Fitting an antibody to the strands and loop of a PadR-like regulator

An exposed pair of strands joined by a short loop is an awkward thing to grip. On this archaeal transcriptional regulator of the PadR-like family, such a surface mixes greasy side chains with charged ones and with bare backbone. A binder has to cover the nonpolar parts without stranding polar groups that were comfortable in water.

The target sequence was: MSQLPRELKKGLIELSILGILSRGRKYGLEIIKELDSLSNGFLKIKEGTLYPALHRMEARGLIESEWEIVESGIPRKYYKLTDEGIKKYEEGKKIWKVMVESMNNILGENDE

The starting antibody Fv was: VH: EVKLQESGPSLVKPSQTLSLTCSVTGDSSKVKLLSWIRQFPGNRLEYMGFVYYTGSTKYNPSLKSRISITRDTSKNQYYLDLNSVTTEDTAVYYCANNGPDYWGQGTTVTVSS VL: DIELTQSPATLSVTPGNSVSISCRASQSVIQEDGAYYLFWYQQKSHESPRLLIKYGDELNSGIPSRFSGSGSGTDFTLSINSVETEDLAVYFCQQITPNTRTFGGGTKLEIK

In silico complex, binder last:
């Protein structure tokens, strides 16, 4: 993330969050850890980047949150995809496949 | 919905034990954590402690030697015992659900000789 | 542990005007999950407290949209836009950690 232009970073973060939440509800720290591990550090982000993105996505109806009180007495906020969020994810995934193929052709970066 | 109601004596003498009950009616399964909170004259609020639905408790360190929070799940009741009270324990006592989301109406307890 | 300082202690306002109430924590209230464990309550005379704002900025269900929360780290603000006469109350902030839960000293809002 620190190596990406700001414009590209913003688009990647939203789709990445949708992808992570497509497998089940997560709380913020889980999202940060999974972004880091699944991208091998490329999408390592901090709370200051994550939570504004989650707020915008919730305001747009793509995700919703719920609070659960754990045994320590600490409330923990979990996020999950809404029906609209699932649709946005599936559309985004299809567009991503086309974008990768198209950009590989344009940039001359064909592995196959 | 969940309803919380405090009950117990309104007057307790110094050095005695203050014992209060919180009765839960309605959908009691929504109570994951039950807290006791008190409000002193002059509006100051103090968090006293909680019991989690598994039975685990946590207490405010300032009260830990004097406080006990227990429950009876068959009656949907929660109990506060505060030992060795002084006039400084005069307050309105609340029970509250979860974060807290819902507060009882409160019960006024005066500690006086 | 974490001390919460509210200011001002008393605030007087004409209906229709806006006000802000400050809550400053002696330590950051952000947790590992990225949430701000800072809550705002309203207490009208002879009533129990009512939860207004969760987690620094999340409006509780059923609370009028003229109420809002903001802030981060150690500094938080409750804002009331276009104050109404029914907003006469004492307002409290609260923080939650695994070890302690503390309230601010309260701010009395007077209407005139």
């Amino acid at each position: 993330m620190s190596q990406l232009p700001r414009e590209l970073k913003k688009g990647l973060i939203e789709l990445s969050i949708l992808g992570i939440l497509s497998r089940g509800r997560k709380y913020g720290l889980e999202i940060i850890k999974e972004l880091d591990s699944l991208s091998n550090g490329f999408l390592k982000i901090k709370e200051g980047t994550l939570y504004p993105a989650l707020h915008r996505m919730e305001a747009r109806g793509l995700i919703e949150s719920e609070w659960e009180i754990v045994e320590s007495g600490i409330p923990r906020k979990y996020y999950k995809l809404t029906d609209e969020g699932i649709k946005k994810y599936e559309e985004g995934k299809k567009i991503w496949k086309v974008m990768v193929e198209s950009m590989n052709n344009i940039l001359g970066e064909n592995d196959e | 919905e969940v309803k919380l109601q405090e009950s117990g004596p309104s007057l307790v003498k110094p050095s005695q034990t203050l014992s209060l009950t919180c009765s839960v009616t309605g959908d009691s399964s929504k109570v994951k954590l039950l807290s006791w909170i008190r409000q002193f004259p002059g509006n100051r609020l103090e968090y006293m402690g909680f019991v989690y639905y598994t039975g685990s408790t946590k207490y405010n360190p300032s009260l830990k030697s004097r406080i006990s929070i227990t429950r009876d799940t068959s009656k949907n009741q929660y109990y506060l015992d505060l030992n060795s009270v002084t006039t400084e324990d005069t307050a309105v006592y609340y029970c509250a659900n979860n974060g807290p989301d819902y507060w009882g109406q409160g019960t006024t307890v005066t500690v006086s000789s | 542990d974490i001390e919460l300082t509210q200011s001002p202690a008393t605030l007087s306002v004409t209906p229709g005007n806006s006000v802000s109430i400050s809550c400053r924590a002696s330590q950051s209230v952000i947790q590992e999950d990225g949430a701000y464990y800072l809550f705002w309550y309203q207490q009208k005379s002879h009533e129990s407290p009512r939860l207004l704002i969760k987690y620094g900025d999340e409006l509780n269900s059923g609370i009028p949209s003229r109420f809002s929360g903001s802030g981060s780290g150690t500094d938080f603000t409750l804002s009331i836009n276009s104050v109404e006469t029914e907003d006469l109350a004492v307002y409290f902030c609260q923080q939650i950690t695994p070890n302690t839960r503390t309230f601010g000293g309260g701010t009395k809002l007077e209407i005139k």

Every complex described here was modeled, and every binding outcome is a prediction drawn from those models rather than a measurement. Antibody residues carry VH or VL and are numbered sequentially along each chain, while residues without a chain label belong to the target. Each candidate was built on the baseline, the best design up to that point, and compared with it. The starting Fv had no reliable docked position.

The first candidate combined VH F50L in CDR-H2 with VH N98P in CDR-H3, and was less likely to bind, by the model. It traded an aromatic ring for a branched chain and a polar amide for rigid proline. Neither it nor the baseline docked convincingly, so no contact explained the difference.

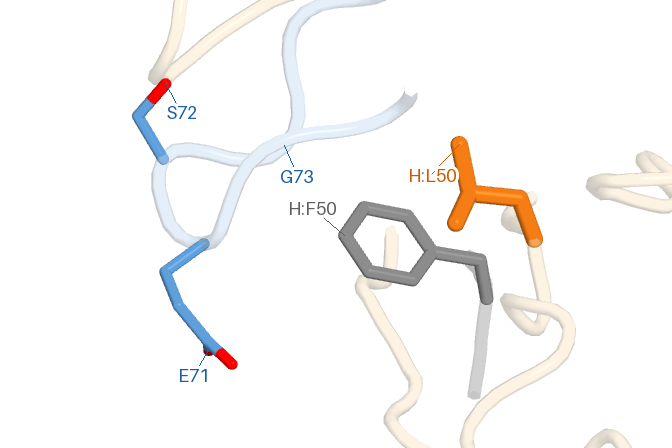
VH F50L is shown near target Glu71, Ser72 and Gly73, with the old side chain gray, the new one orange and target residues blue. Dashes in these pictures mark polar contacts in a single prediction; the text goes by what most predictions agree on, which may be fewer bonds.

VL I96R, in CDR-L3, was predicted to impair binding. A compact hydrophobic side chain became a long, charged one, and the Fv still had no settled place on the target.

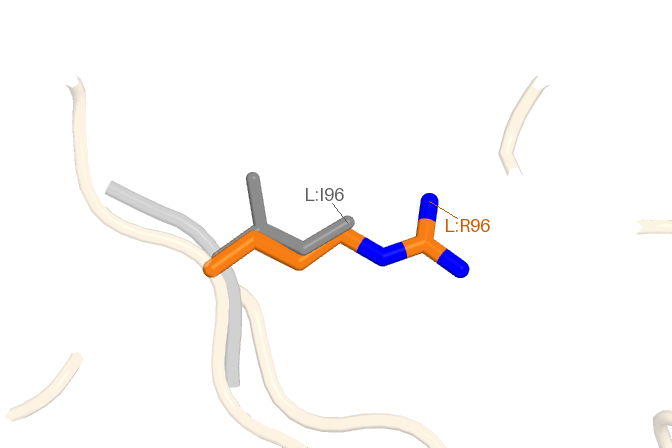
VL I96R is shown with the old binder laid onto the new pose and no target residue close enough to draw.

With VH L33S in CDR-H1 and VH K58E in CDR-H2, predicted affinity fell. One edit removed nonpolar bulk and the other reversed a charge, but the docking remained too uncertain to blame either.

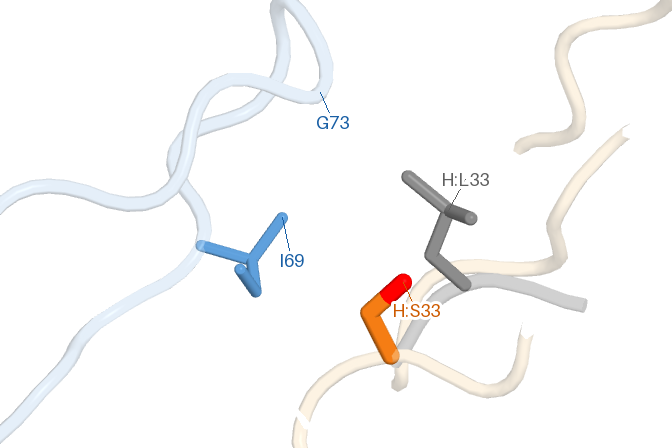
VH L33S is shown near target Ile69 and Gly73.

The next candidate carried VH F50R, VL E32W in CDR-L1 and VL T97F in CDR-L3, a set expected to hurt binding. Adding aromatic surface to VL while replacing a VH ring with a positive charge produced no dependable interface.

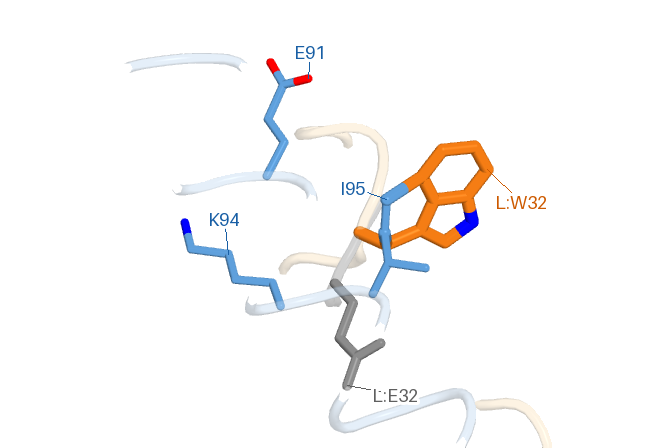
VL E32W is shown near target Glu91, Lys94 and Ile95, with the old binder laid onto the new pose.

VH L33R, made alone, lowered predicted affinity. Arginine offered charge and hydrogen bond donors in place of leucine's hydrocarbon, but the model gave them no credible partner.

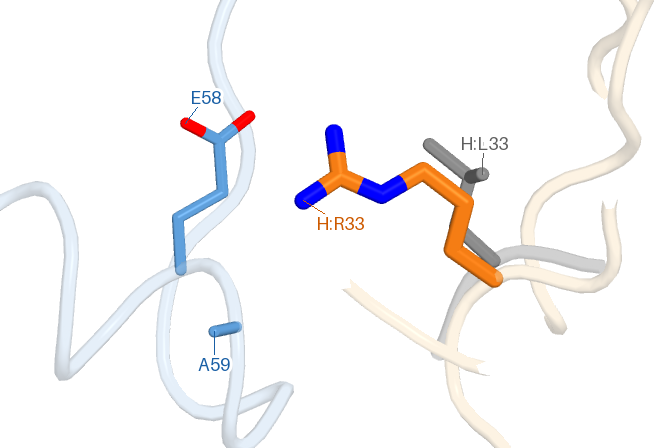
VH L33R is shown near target Glu58 and Ala59, with the old binder laid onto the new pose.

VH F50V and VH Y52W in CDR-H2, together with VL D33K in CDR-L1, made the Fv less likely to bind, by the model. These edits redistributed bulk in one loop and flipped a charge in another, leaving the placement unresolved.

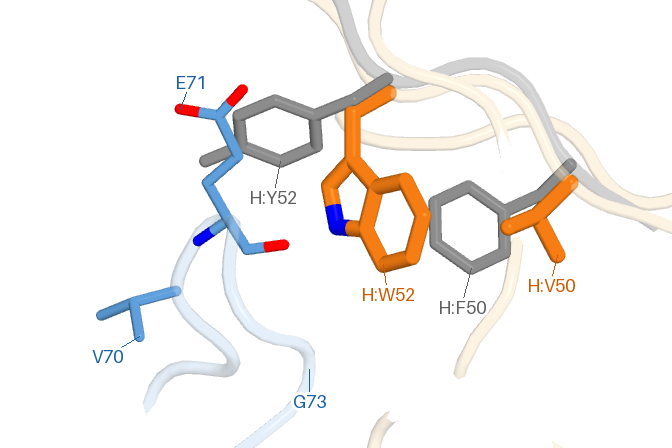
VH Y52W and VH F50V are shown near target Val70, Glu71 and Gly73, with the old binder laid onto the new pose.

A candidate joining VH F50L to VL Y37F in CDR-L1 and VL E58Y in CDR-L2 was predicted to impair binding. The VL edits removed a hydroxyl and a negative charge, though without a trustworthy complex their effects could not be read.

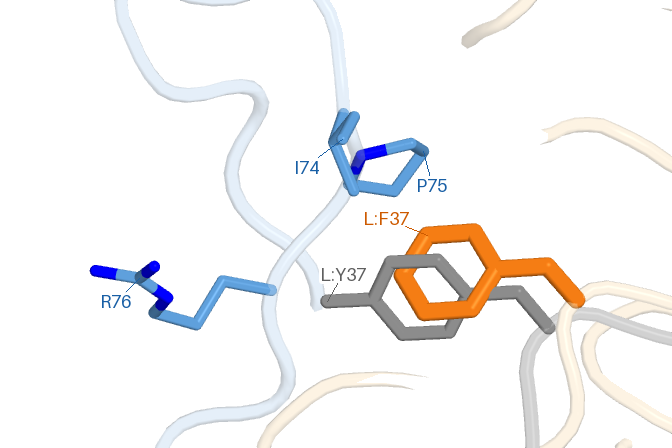
VL Y37F is shown near target Ile74, Pro75 and Arg76.

VH L33F was expected to hurt binding. It kept the position hydrophobic while making it larger and flatter, and there were again no reliable contacts to say why leucine was preferred.

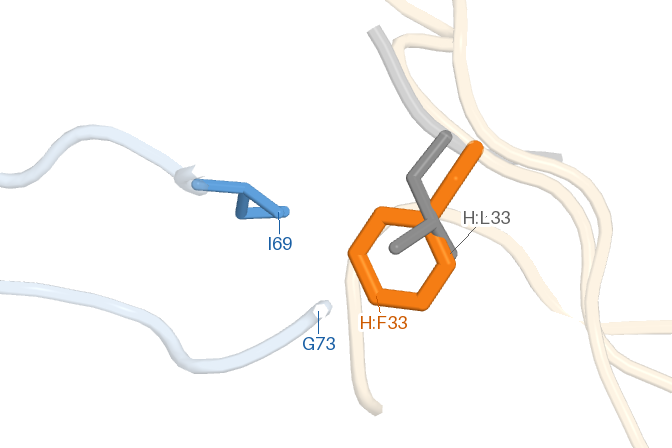
VH L33F is shown near target Ile69 and Gly73.

When VH T54E in CDR-H2 was paired with VL I96L, predicted affinity dropped. The added acid and the shifted methyl branch left the Fv without a clear binding mode. The baseline remained the starting sequence.

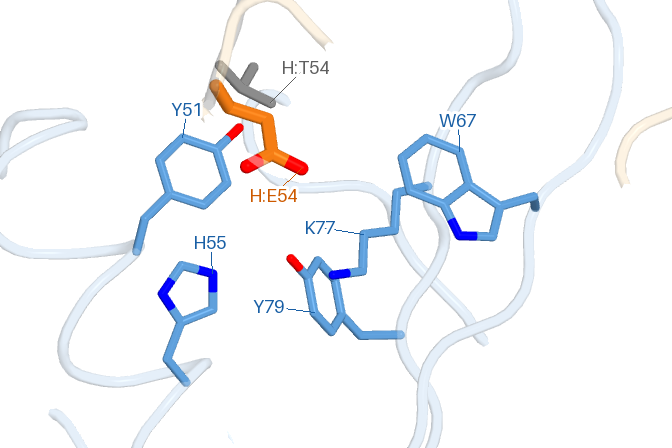
VH T54E is shown near target Tyr51, His55, Trp67, Lys77 and Tyr79, with the old binder laid onto the new pose.

VL E32D in CDR-L1, with VL N99S in CDR-L3, was predicted to improve binding, and both edits entered the baseline. The model now gave a definite complex. VL Asp32 formed a salt bridge with Arg76, lay against Leu29 and made a backbone-to-backbone hydrogen bond with that leucine, while VL Ser99 had no consistent contact. Aspartate holds the same charge as glutamate on a shorter, less flexible arm, which may have helped seat the loop, although the edits were not tested apart.

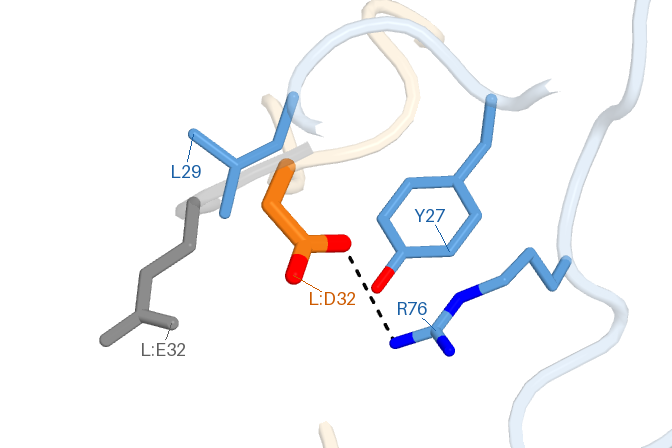
VL E32D is shown near target Tyr27, Leu29 and Arg76.

VH Y52N and VH S56R, both in CDR-H2, made binding less likely, by the model. In the baseline, VH Tyr52 lay along Ile69, Val70 and Glu71 and hydrogen bonded to the Ile69 backbone, while VH Ser56 touched and hydrogen bonded to Glu71. Arginine might seem a natural partner for that glutamate, yet the candidate lost its defined placement. Asparagine may have been too short to cover the strand, or arginine too long for a close contact.

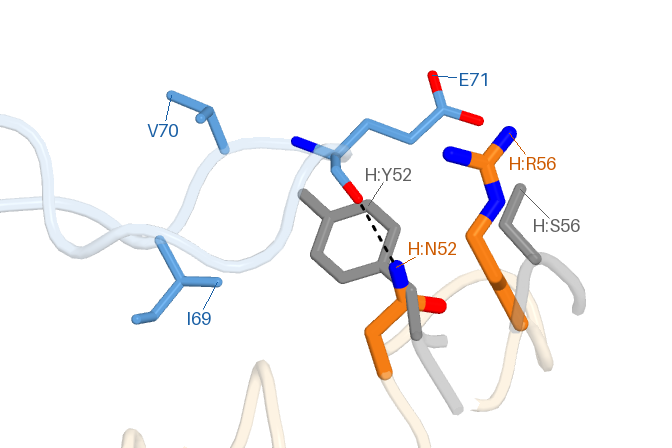
VH Y52N and VH S56R are shown near target Ile69, Val70 and Glu71.

With VH Y52D and VL D32S, predicted affinity fell steeply, and the Fv no longer docked reliably. The VH edit replaced the ring on the strand with a small acid, probably unwelcome beside Glu71. The VL edit removed the charge that had paired with Arg76. Both chains thus gave up an anchor at once, and their shares of the loss could not be separated.

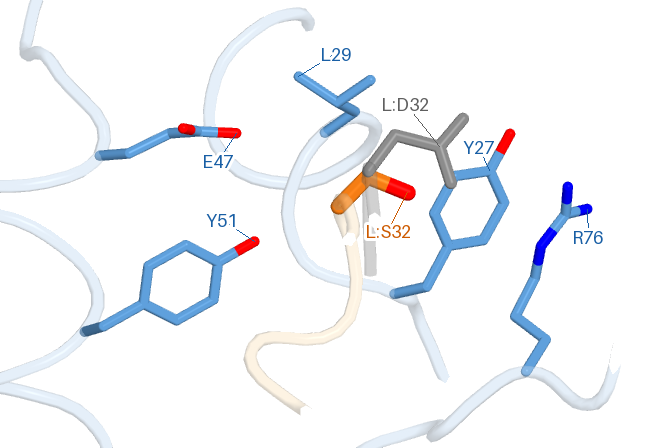
VL D32S is shown near target Tyr27, Leu29, Glu47, Tyr51 and Arg76.

The combination of VH Y52H and VL Y37F was expected to help binding, and became the baseline. VH His52 kept the hydrogen bond to the Ile69 backbone and added one to the Glu71 backbone, packing against Val70 and Glu71 but no longer Ile69. VL Tyr37 had rested on Ile74 and Pro75 while hydrogen bonding to the backbone from Pro75 to Lys77. VL Phe37 gave up those bonds, kept the packing and also reached Trp67, a nonpolar setting well suited to a plain ring.

The whole Fv shifted as well. VL Asp33 came against Tyr51 and His55, hydrogen bonding to the latter. Meanwhile VH Leu33 left Gly73, VH Ser56 lost its bond to Glu71, and the salt bridge from VL Asp32 to Arg76 broke. The predicted gain therefore seemed to reflect a different overall fit. VL Y37F had earlier been part of a losing candidate, so its value may depend on the surrounding sequence.

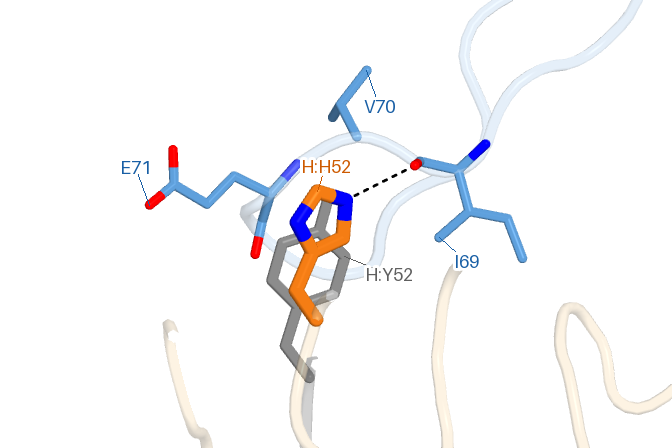
VH Y52H is shown near target Ile69, Val70 and Glu71.

VL D33G, on its own, raised predicted affinity and was carried forward. Removing the side chain gave up the packing on Tyr51 and His55 and the hydrogen bond to His55, leaving glycine only grazing Tyr51. In exchange, neighboring VL Asp32 hydrogen bonded to Tyr51, and VH Asn98 settled against Ile69. Glycine probably gave CDR-L1 the room or flexibility to sit better by the helix, which would explain how deleting contacts could pay.

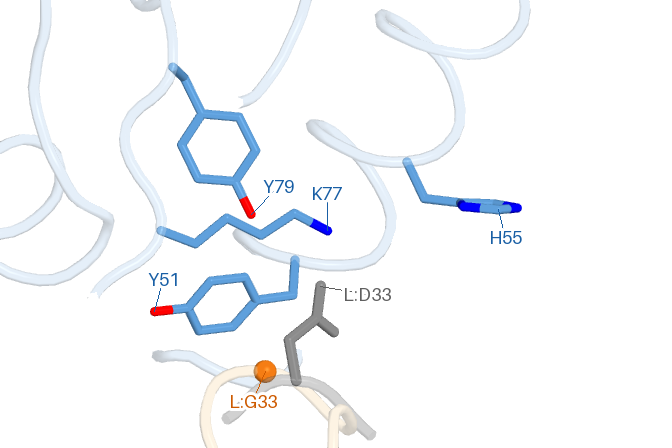
VL D33G is shown near target Tyr51, His55, Lys77 and Tyr79.

VH H52M left predicted affinity about the same, and the baseline kept its histidine. That ring had been hydrogen bonding to the backbone of Ile69 and Val70 and packing on Val70 and Glu71, whereas methionine simply lay against Ile69 and Glu71. Also lost were the contacts of VH Phe50 with Ser72 and VH Ser56 with Glu71, and the bond from VL Asp32 to Tyr51. Apparently a long nonpolar side chain on the strand could make up for the missing hydrogen bonds.

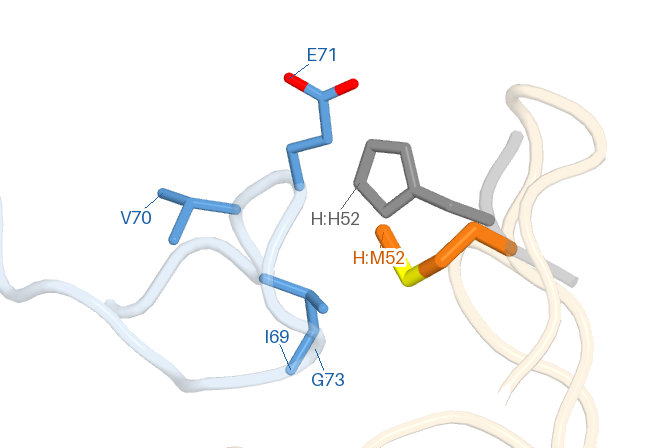
VH H52M is shown near target Ile69, Val70, Glu71 and Gly73.

VH H52S, together with VL Y55K in CDR-L2, made the Fv far less likely to bind, by the model, and no stable placement survived. Serine offered little of histidine's reach or surface along the strand. VL Tyr55 had packed on Trp67 and Pro75, whose rings suit an aromatic partner, and a flexible, charged lysine was probably a poor substitute. Either edit, or both, could have been responsible.

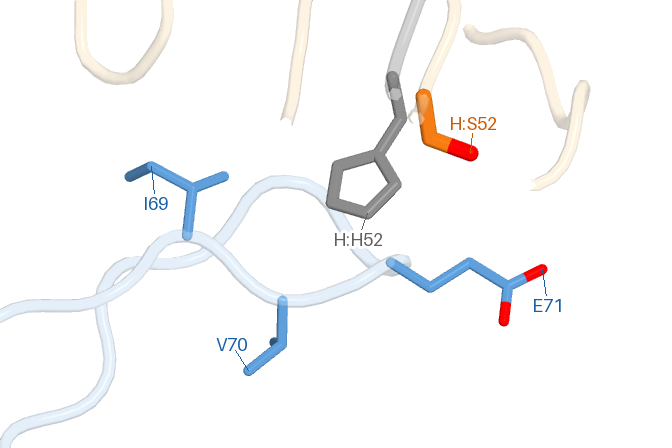
VH H52S is shown near target Ile69, Val70 and Glu71.

VH G99L and VH D101E in CDR-H3, with VL T97S in CDR-L3, were predicted to improve binding, and all three joined the baseline. VH Gly99 had only brushed Ile69, and the leucine brushed both Ile69 and Pro75. The VH acid at position 101 made no lasting contact in either form, and VL Ser97 skimmed Ile74 as the threonine had. A little extra nonpolar cover is plausible, but these faint contacts did not really explain the gain.

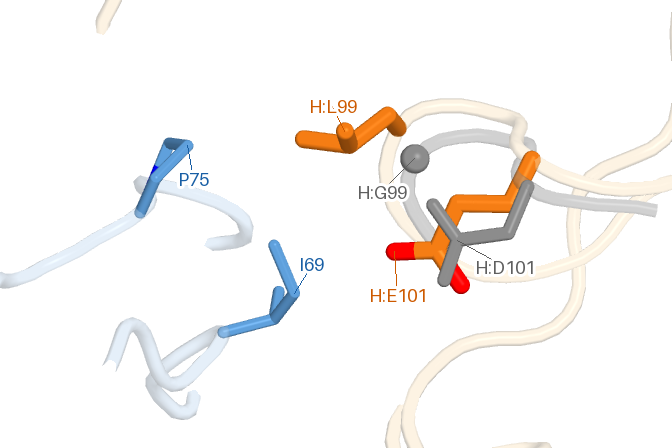
VH G99L and VH D101E are shown near target Ile69 and Pro75.

VH L33W with VL Y55T caused a large fall in predicted affinity, and the docking became unreliable. VH Leu33 had been fitting against Ile69 and Gly73, where tryptophan may have been too bulky. Threonine, like lysine before it, took away the VL Tyr55 ring that covered Trp67 and Pro75. Both steep losses were consistent with a need for that ring, though neither candidate isolated it.

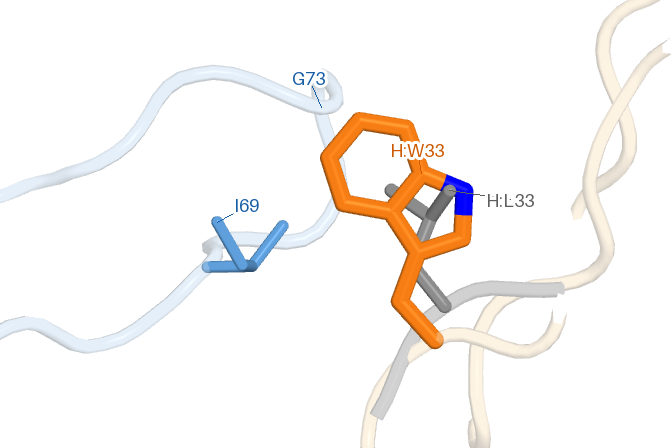
VH L33W is shown near target Ile69 and Gly73.

The best design overall therefore carried VH Y52H, G99L and D101E, and VL E32D, D33G, Y37F, T97S and N99S. It was far more likely to bind than the starting Fv, by the model, although its interface was predicted with only moderate confidence.

Its sequence was: VH: EVKLQESGPSLVKPSQTLSLTCSVTGDSSKVKLLSWIRQFPGNRLEYMGFVHYTGSTKYNPSLKSRISITRDTSKNQYYLDLNSVTTEDTAVYYCANNLPEYWGQGTTVTVSS VL: DIELTQSPATLSVTPGNSVSISCRASQSVIQDGGAYFLFWYQQKSHESPRLLIKYGDELNSGIPSRFSGSGSGTDFTLSINSVETEDLAVYFCQQISPSTRTFGGGTKLEIK

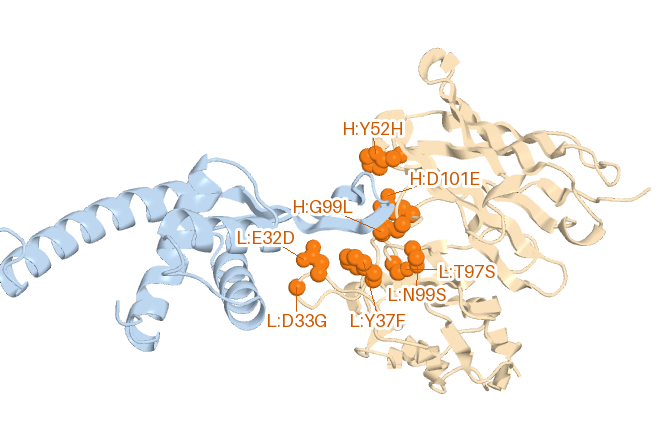
The whole final complex is shown with the target pale blue, the binder pale orange and side chains that differ from the start as orange spheres.

The predictions favor a binder that covers the target's exposed strands with nonpolar side chains and hydrogen bonds to their backbone. On the VL side, that meant aromatic rings at Phe37 and Tyr55 against Trp67 and Pro75, with Ala35 on Trp67 and Phe37, Ile96 and Pro98 around Ile74. VL Arg101 bonded to the Gly73 backbone. In CDR-L1, the favored arrangement was a short acid at VL position 32, bonding to Tyr51 and the Lys77 backbone, followed by glycine.

On the VH side, the predictions favor enough side chain at position 52 to lie along the strand from Ile69 to Glu71. Histidine did so while bonding to the backbone, and methionine served about as well through packing. Around it, VH Leu33 met Ile69 and Gly73, VH Phe50 covered Ser72 and Gly73, VH Asn98 rested on Ile69, and the small hydroxyl residues VH Thr54 and Ser56 attended Glu71.

The models argue against small polar residues at VH position 52, loss of the VL Tyr55 ring, and replacement of VH Leu33, VH Phe50 or VL Ile96, although most of that evidence came from combined edits or uncertain complexes. They also argue against keeping a polar contact for its own sake, since predicted affinity rose here even as a salt bridge and hydrogen bonds were given up.